User: I'm looking at a strand-rich face of the target, UPF0235 protein ENI37_04780 from Chloroflexota, with nearby loops at its edge. A nanobody covers it. These are the two chains.

Target sequence: MKGLRVTEAEDGCTFGVHVVPRSRRDTVVGLYGEALKVRLAAPPVEGKANRALRVFLAGRLGVTVGAVEIISGHASRHKIVHVTGVQTAQVHALLSDEHR

Starting nanobody: QVQLVESGGGLVQAGDSLRLSCAASGRTFGIIYMGWFRQAPGKERERVASINLFFGETDYADSVKGRFTISRDNAKRTLYLQMNTLKPEDTAVYYCAAEDYLKKQYWGQGTQVTVSS

Backbone model:
């Protein structure tokens, strides 16, 4: 019943991301609880998965990589991400647009 | 912008239980962590427990593991600390704290817990 938990601040949105590294390609898989489940091709090597996630989300949301910040969970599969310059609807659309 | 108000402190005997509450108000949209800290007279403030609001992950100081439980009621925007098997060493002012996505910290004014033997 519950969907993606997105909290909207004045400058953007915050949401949880569950990362699965060493995957075939970067893609949104669906939900992990109330978090976005994302597969990344990048290995779980210090910083590589985090940069890949930032690049992936930036491309999907139409923002610069600098607008995507991992604010918690740098060394965890459970990350809290803040994206500047997006609205709640754009973040929810990540679940509807399974390509690109 | 975020205001935190603790309640539920008091004087109890060793072995008793007590439940602290922290009501959050204001612009709480950006809060990502909440927690409880305590400070006994003459000692440094220490973290007691924290909770991640997106994944529900909790963390506890070793001194309270198994005795204290942190929880949150999202609908009421209220953080709780259930304190069981209280000891005189738990005597302190307990503070509610929150951290937002910009790493800004917010603190309540504290509530006194006194545990007599």
């Amino acid at each position: 019943m519950k969907g993606l938990r997105v909290t909207e601040a004045e400058d953007g949105c915050t949401f949880g991301v569950h990362v699965v590294p060493r995957s075939r390609r970067d893609t949104v898989v669906g939900l992990y609880g109330e978090a976005l489940k994302v597969r990344l091709a990048a290995p779980p090597v210090e910083g590589k998965a985090n940069r890949a996630l930032r690049v992936f989300l930036a491309g999907r949301l139409g923002v610069t990589v600098g607008a995507v910040e991992i604010i918690s969970g740098h060394a965890s599969r459970h990350k809290i991400v803040h994206v500047t310059g997006v609205q709640t609807a754009q973040v929810h659309a990540l679940l509807s647009d399974e390509h690109r | 912008q975020v205001q935190l108000v603790e309640s539920g402190g008091g004087l109890v005997q060793a072995g008793d239980s007590l439940r602290l509450s922290c009501a959050a108000s204001g612009r709480t949209f950006g809060i990502i962590y909440m927690g409880w800290f305590r400070q006994a007279p003459g000692k440094e403030r220490e973290r007691v427990a924290s909770i991640n609001l997106f994944f529900g992950e909790t963390d506890y100081a070793d001194s309270v593991k198994g005795r204290f439980t942190i929880s949150r009621d999202n609908a009421k925007r209220t953080l709780y600390l259930q304190m069981n098997t209280l000891k005189p060493e738990d005597t302190a002012v307990y503070y509610c704290a929150a951290e937002d996505y910009l790493k800004k910290q917010y603190w309540g004014q504290g509530t006194q817990v006194t545990v007599s033997s």

What does the binder hold on to?

Model: Mostly a nonpolar patch with polar groups around it. In CDR2, binder Phe54 packs on target Arg5, Thr7, Thr14, Phe15 and Ile80, while binder Phe55 covers target Gly16, Val17, Ala35, His78, Lys79 and Ile80. Binder Glu57 hydrogen-bonds to target His78. CDR1 supplies Ile32, against target Ile71 and Ile80, and Tyr33, on target Ser72. CDR3 supplies Tyr101, near target Ala9, Asp11 and His82. Binder numbers simply count along the chain. The structures and binding effects discussed here are computed from structural models; none has been measured.

User: With this start as the baseline, take F29M+Y33W+F54L+F55D. Phe29 in CDR1 makes a backbone hydrogen bond to target Thr7, Tyr33 hydrogen-bonds to and packs on target Ser72, and the two CDR2 phenylalanines cover the nonpolar patch. What's the binding outcome?

Model: A large predicted reduction, so the baseline stays. The model finds no dependable placement for this design, leaving no new contacts to describe. One likely contributor is F55D, which puts a short, charged side chain where a ring had packed, but the four replacements can't be separated.

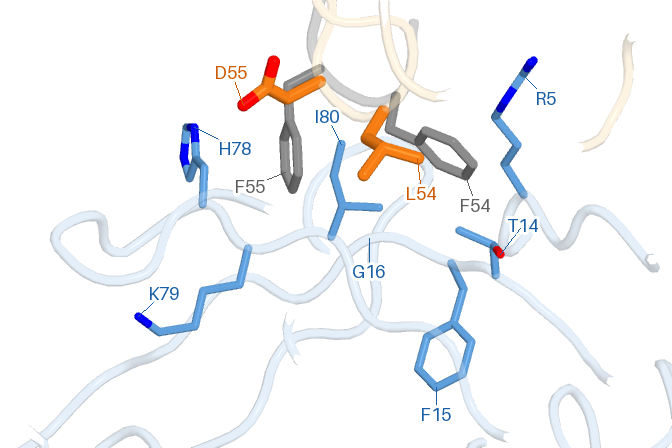
F54L and F55D laid onto the earlier design's pose, old side chains gray and new ones orange, with target residues including Arg5, Phe15, His78 and Ile80 in blue. Only one of the repeated predictions is pictured each time, with dashes for its possible hydrogen bonds; some don't hold up in repeat predictions, and the text doesn't count them.

User: Now F29N+L53Y+F55M+Y101S, on the same baseline. Leu53 in CDR2 only grazes target Arg5, and Tyr101 packs on target Ala9, Asp11 and His82 and hydrogen-bonds to Asp11. Phe29 and Phe55 are as before. Is the variant worth pursuing for binding?

Model: No, it is predicted to bind far worse, and the baseline is unchanged. Again the modelled pose is too uncertain to read contacts from. Serine is much smaller than tyrosine and has no ring, so lost packing at 101 may be part of the cost, alongside three other changes.

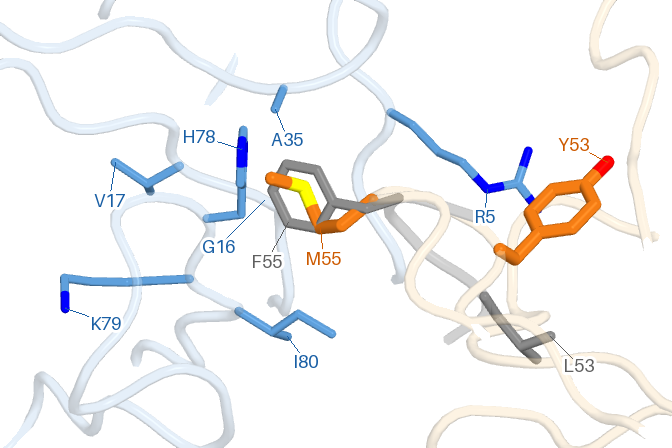
F55M and L53Y, with target residues including Arg5, Val17, His78 and Ile80.

User: Were the binder to carry F29L+Y33H+F54Y+L102R, how would it fare against the baseline? The old residues at 29, 33 and 54 touch target Thr7, Ser72 and the patch around Phe15; Leu102 in CDR3 has no lasting contact.

Model: Likely better, by prediction, and this design becomes the baseline. Tyr54 keeps its packing on target Arg5, Thr14, Phe15 and Ile80 and adds a hydrogen bond to Thr7. His33 keeps the hydrogen bond to Ser72 but not the packing. Leu29 loses its backbone hydrogen bond and just brushes Thr7, Arg102 lies lightly by target Glu10, and the backbone of Leu53 now hydrogen-bonds to Arg5. The hydroxyl added at 54 is a plausible help, though not an isolated one.

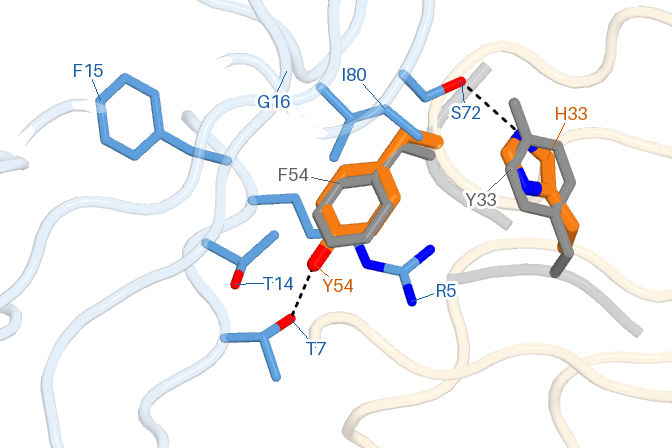
F54Y and Y33H, with target residues including Arg5, Thr7, Phe15 and Ser72.

User: From that new baseline, what's the binding outcome of L29S+I31L+Q105D? Leu29 makes slight contact with target Thr7, while Ile31 in CDR1 and Gln105 in CDR3 have no steady target contact.

Model: A predicted improvement, and all three replacements are carried forward. Yet Ser29 still makes only slight contact with Thr7, and Leu31 and Asp105 have no steady partner on the target. The contacts therefore don't explain the gain.

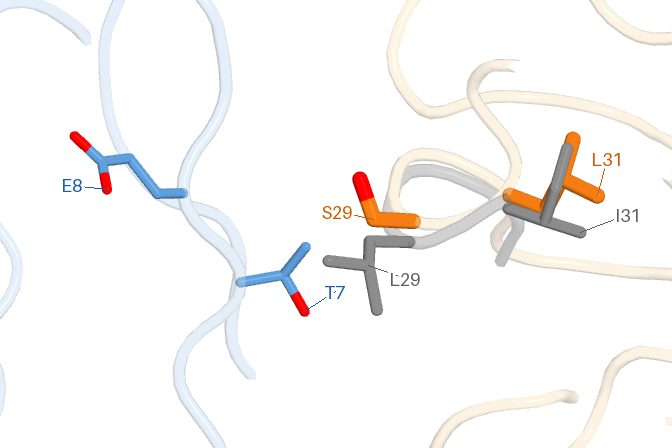
L29S and I31L, with target residues Thr7 and Glu8.

User: Is S29D+F55Y worth pursuing on this baseline? Ser29 sits lightly by target Thr7; Phe55 packs on target Gly16, Val17, Ala35, His78 and Lys79.

Model: No, the prediction is worse binding, and the baseline holds. Asp29 contacts Thr7 as lightly as serine did. Tyr55 gains side-chain hydrogen bonds to the backbone of target Val17 and Lys79, but packs only on Ala35, His78 and Lys79. Perhaps the new polar contacts don't repay the lost nonpolar packing, although S29D could also contribute.

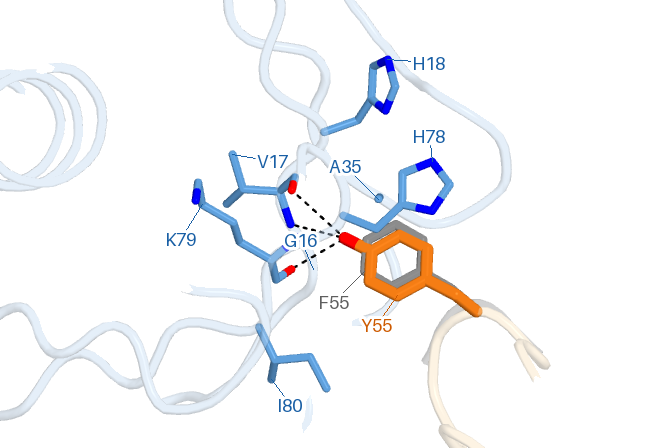
F55Y, with target residues including Gly16, Val17, Ala35 and Lys79.

User: How would the binder fare with F55I+E57H+K103N? Phe55 fills the same patch, Glu57 hydrogen-bonds to and packs on target His78, and Lys103 in CDR3 packs on target Ile71.

Model: Likely far worse than the baseline, which therefore stays. No reliable pose emerges from the model. Isoleucine is nonpolar but lacks the flat aromatic ring of phenylalanine, which may matter here; E57H and K103N may matter too.

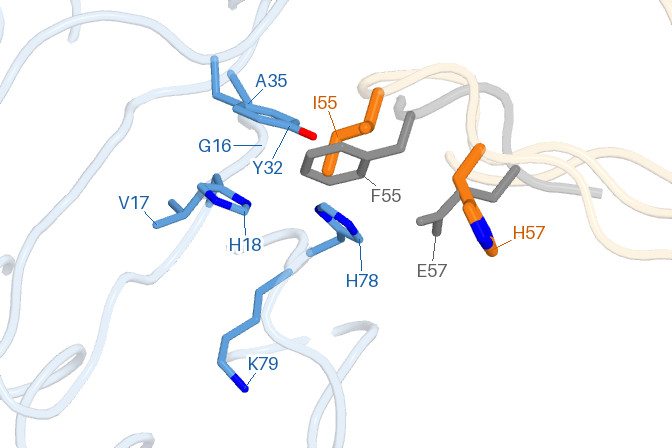
F55I and E57H, with target residues including Gly16, Val17, Ala35 and His78.

User: What's the binding outcome of Y54S+E57H? Tyr54 packs on target Arg5, Thr14, Phe15 and Ile80 and hydrogen-bonds to Thr7, while Glu57 engages target His78.

Model: A large reduction is predicted, and the baseline remains. The modelled placement can't be trusted in detail. Serine keeps a hydroxyl but has far too little bulk to replace tyrosine's packing, a likely part of the loss. The share due to E57H is unknown.

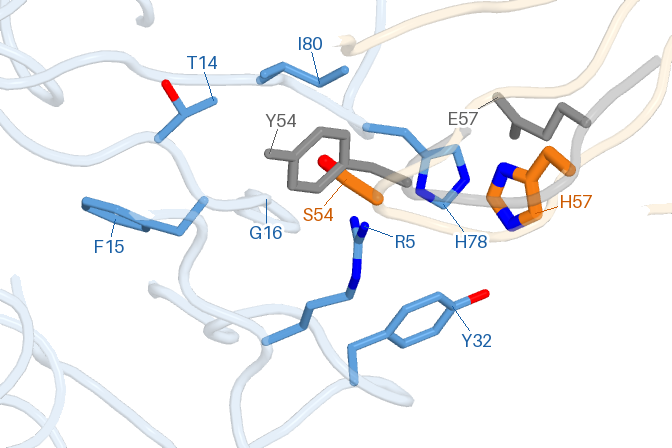
Y54S and E57H, with target residues including Arg5, Phe15, His78 and Ile80.

User: Is R27Y+S29D+L53I+Y101S worth pursuing? Arg27 in CDR1 forms a salt bridge with target Glu10, Ser29 lightly meets target Thr7, the Leu53 backbone hydrogen-bonds to target Arg5, and Tyr101 packs on target Ala9 and His82.

Model: No, much weaker binding is predicted, and the baseline doesn't move. The model gives no clear replacement contacts. The small serine at 101 again can't supply a ring for packing, but with four replacements together that is only one candidate cause.

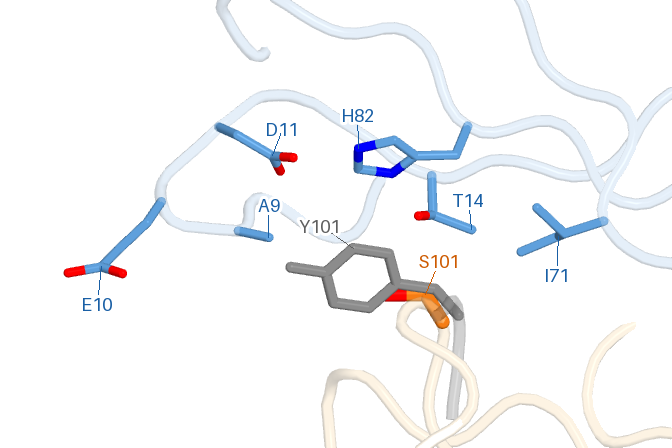
Y101S, with target residues including Ala9, Asp11, Ile71 and His82.

User: Were the binder to carry I32W+N52E+Y54S+E57F, how would it compare? Ile32 packs on target Ile71 and Ile80, Asn52 in CDR2 skims target Ser72 and Ile80, and Tyr54 and Glu57 make the contacts already described.

Model: Likely far worse than the baseline, which is kept. With the binder's placement unresolved, individual contacts can't be followed. Phenylalanine's side chain can't form the hydrogen bond that Glu57 gives target His78, so that loss may contribute, as may any of the other three changes.

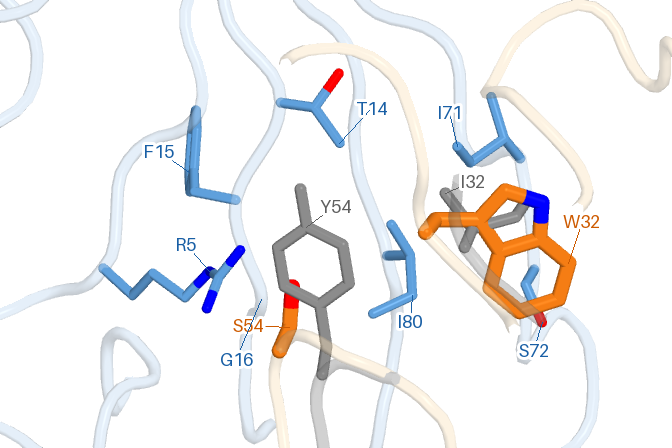
Y54S and I32W, with target residues including Arg5, Phe15, Ile71 and Ile80.

User: And the binding outcome of R27S+L53I+Y54R+E57K? The old residues provide the salt bridge to target Glu10, the backbone hydrogen bond to target Arg5, the packing around target Phe15, and the hydrogen bond to target His78.

Model: A large predicted reduction; the baseline stands. The model can't place the design with confidence. Arginine at 54 would bring positive charge to a spot beside the target's own Arg5, so repulsion is a reasonable suspicion, not an isolated cause.

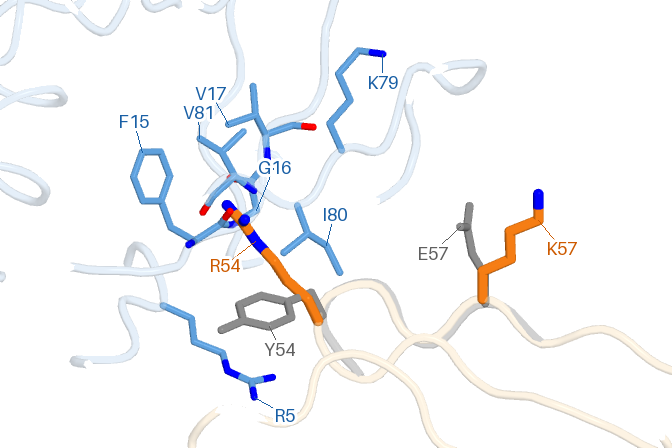
Y54R and E57K laid onto the earlier design's pose, with target residues including Arg5, Phe15, Val17 and Lys79.

User: Is Y54F+E57Y worth pursuing for binding? Tyr54 combines packing with its hydrogen bond to target Thr7, and Glu57 both hydrogen-bonds to and packs on target His78.

Model: No, it is predicted to bind worse, so the baseline stays. Phe54 packs on target Arg5, Thr7, Thr14, Phe15 and Ile80 but has no hydroxyl for the Thr7 hydrogen bond. Tyr57 keeps both contacts with His78. Elsewhere, the Ser29 backbone gains a hydrogen bond to Thr7 and Tyr101 gains one to target Asp11. Losing the hydroxyl at 54 may outweigh those gains, though the loss of Glu57's charge is another possibility.

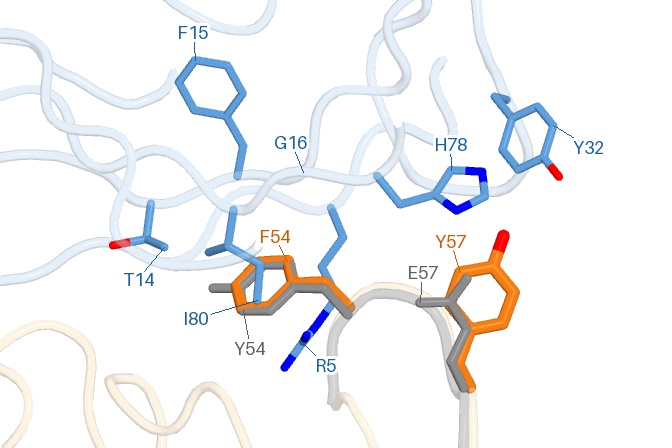
Y54F and E57Y, with target residues including Arg5, Thr14, Phe15 and His78.

User: How would F55Y+E57D fare against the baseline? Phe55 packs across target Gly16, Val17, Ala35, His78 and Lys79, next to Glu57 on His78.

Model: Likely worse, by prediction, and neither replacement is kept. Tyr55 hydrogen-bonds to the backbone of target Val17 and Lys79 while packing on Ala35, His78 and Lys79. Asp57 keeps the hydrogen bond to His78 but not the packing. As with S29D+F55Y, reduced nonpolar packing at 55 may be the cost, but E57D is not cleared by this design.

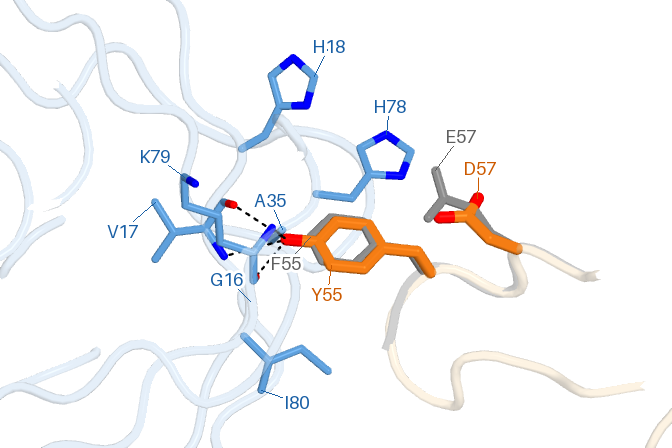
F55Y and E57D, with target residues including Val17, Ala35, His78 and Lys79.

User: What's the binding outcome of F55L+Y101R+K103M? Phe55 fills the patch, Tyr101 packs on target Ala9 and His82, and Lys103 packs on target Ile71.

Model: A large reduction is expected from the model, and the baseline is retained. No new contact can be assigned securely. Leucine stays nonpolar but loses the aromatic ring at 55, a plausible weakness that Y101R and K103M may compound.

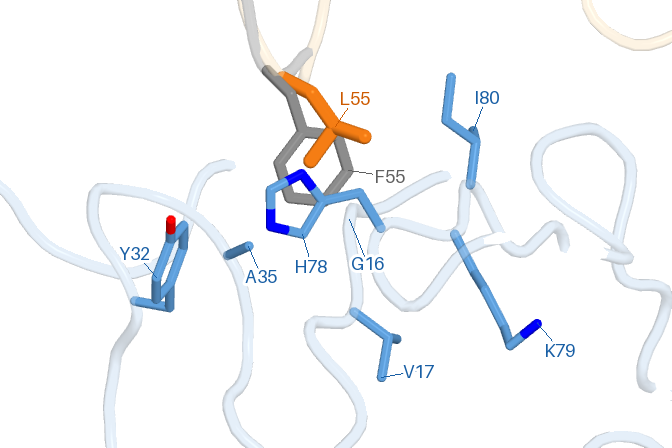
F55L laid onto the earlier design's pose, with target residues including Gly16, Val17, Ala35 and His78.

User: Is S29I+Y101H worth pursuing? Ser29 has its slight contact with target Thr7, and Tyr101 packs on target Ala9 and His82.

Model: No, far worse binding is predicted, and the baseline is unchanged. Ile29 now packs on target Thr7 and Glu8, and binder Arg102 gains a salt bridge with target Asp11. His101, however, packs only on His82. Histidine's smaller ring may cover too little here, but the pair doesn't show which replacement does the damage.

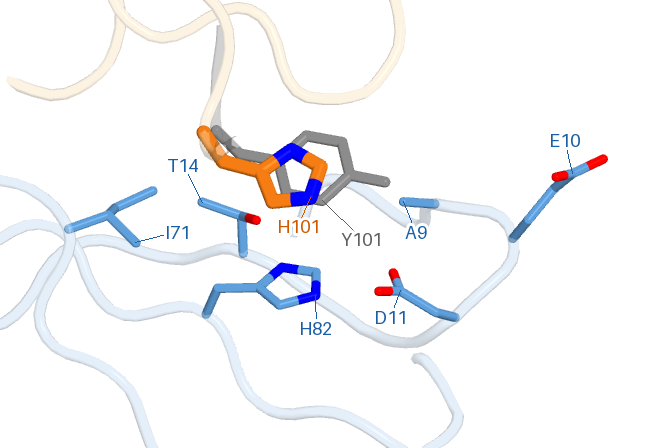
Y101H, with target residues including Ala9, Asp11, Ile71 and His82.

User: Were the binder to carry R27K+R102K, how would it fare? Arg27 has its salt bridge with target Glu10, and Arg102 has no steady target contact in the baseline.

Model: Likely on par with the baseline, according to the prediction, so neither replacement is adopted. Lys27 no longer holds Glu10, and Lys102 has no steady contact either. Both replacements preserve positive charge, and the level result suggests that the close salt bridge at 27 adds little.

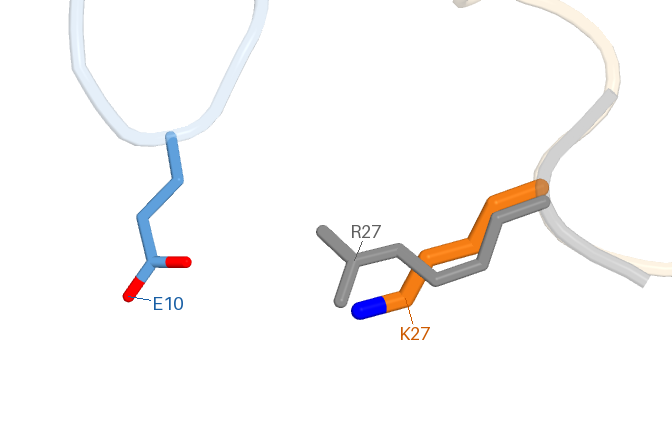
R27K, with target residue Glu10.

User: What's the binding outcome of N52D+L53R+F55R? Asn52 lightly meets target Ser72 and Ile80, the Leu53 backbone hydrogen-bonds to target Arg5, and Phe55 packs on the patch.

Model: A large predicted reduction, leaving the baseline in place. The model doesn't converge on a usable pose. The new arginines would add positive charge near target Arg5 and Lys79, so repulsion may contribute, together with the loss of the ring at 55.

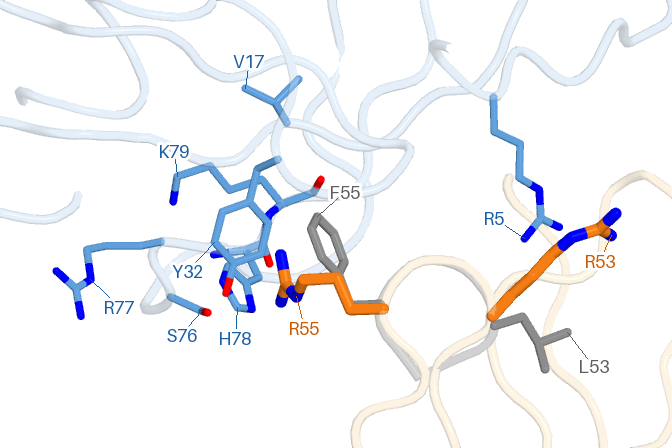
F55R and L53R laid onto the earlier design's pose, with target residues including Arg5, Val17, His78 and Lys79.

User: Is E57D+E99K worth pursuing? Glu57 hydrogen-bonds to and packs on target His78; Glu99 in CDR3 has no steady target contact.

Model: Yes, it is predicted to bind better, and it becomes the baseline. Asp57 retains the hydrogen bond to His78 without the packing, Lys99 still has no steady partner, and binder His33 now also packs on target Ser72. Aspartate preserves the acid group in a shorter side chain, which may suit this spot. The contacts don't show what E99K contributes.

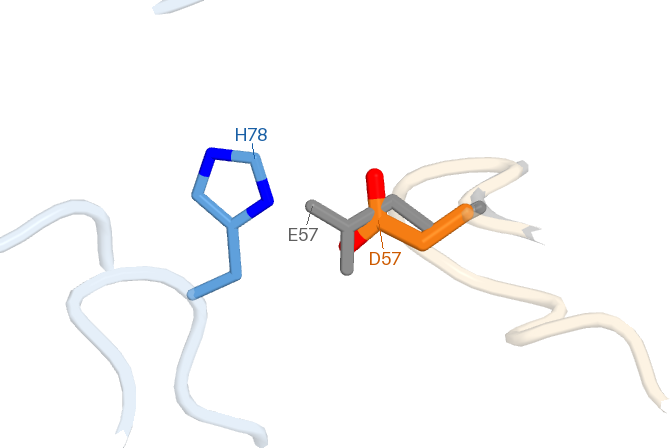
E57D, with target residue His78.

User: On this updated baseline, how would I32V+Y54G fare? Ile32 packs on target Ile71 and Ile80, and Tyr54 packs around target Phe15 and hydrogen-bonds to Thr7.

Model: Likely far worse, by prediction, so the baseline remains. The pose is too uncertain to give new contacts. Glycine has no side chain with which to replace tyrosine's packing or hydrogen bond, a probable cause, while valine's smaller size at 32 may add to it.

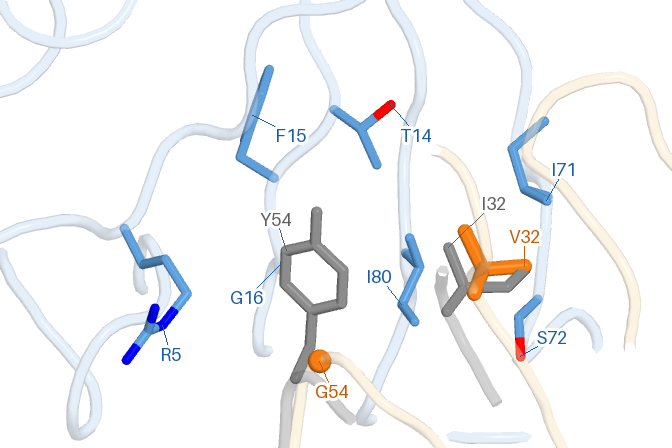
Y54G and I32V, with target residues including Arg5, Phe15, Ile71 and Ile80.

User: Which design comes out on top?

Model: The E57D+E99K design, which also carries the replacements from the two earlier improvements. Its predicted binding is far better than the start's, and its modelled interface is confident. Besides the contacts already described, binder Lys103 forms a salt bridge with target Glu69.

Best design: QVQLVESGGGLVQAGDSLRLSCAASGRTSGLIHMGWFRQAPGKERERVASINLYFGDTDYADSVKGRFTISRDNAKRTLYLQMNTLKPEDTAVYYCAAKDYRKKDYWGQGTQVTVSS

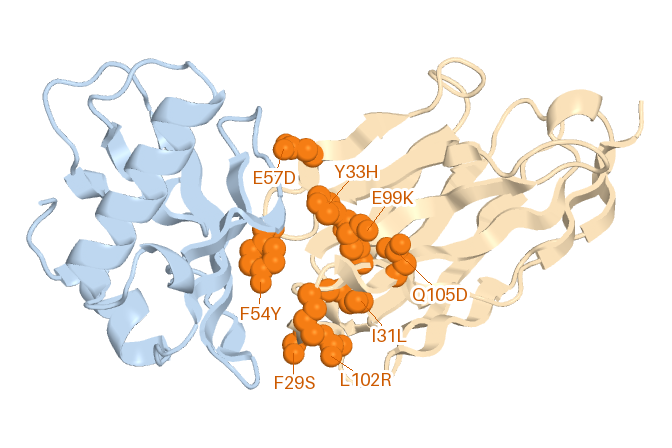
The whole complex, target pale blue and binder pale orange, with side chains that differ from the start as orange spheres.

User: So what does this target want from a binder?

Model: The predictions favor two neighbouring aromatic side chains in CDR2. At 55, phenylalanine suits the patch around target Val17, Ala35 and His78. Both designs with tyrosine there are predicted worse, and those with aspartate, methionine, isoleucine, leucine or arginine far worse. At 54, tyrosine is favored for packing beside target Phe15 and hydrogen-bonding to Thr7; small or positively charged side chains are best avoided.

At 57, a short acid facing target His78 looks best. Aspartate appears in the top design, though also in a weaker one with F55Y. Histidine, lysine, phenylalanine and tyrosine appear only in weaker designs.

Keep Tyr101 against target Ala9 and His82, since designs with serine, arginine or histidine there all fare far worse. Keep Ile32 against target Ile71 and Ile80, and His33 on target Ser72. Leucine at 53 is the cautious choice, its backbone meeting target Arg5. Position 29 accepts serine with little contact, and lysine can probably stand in for arginine at 27.

Most of these replacements were modelled in groups, so the advice about single positions remains provisional. The gains that came with Asp105 and Lys99 have no explanation in the contacts. Binder Arg72 also lies near target Arg5, a pairing of like charges that no design here changes.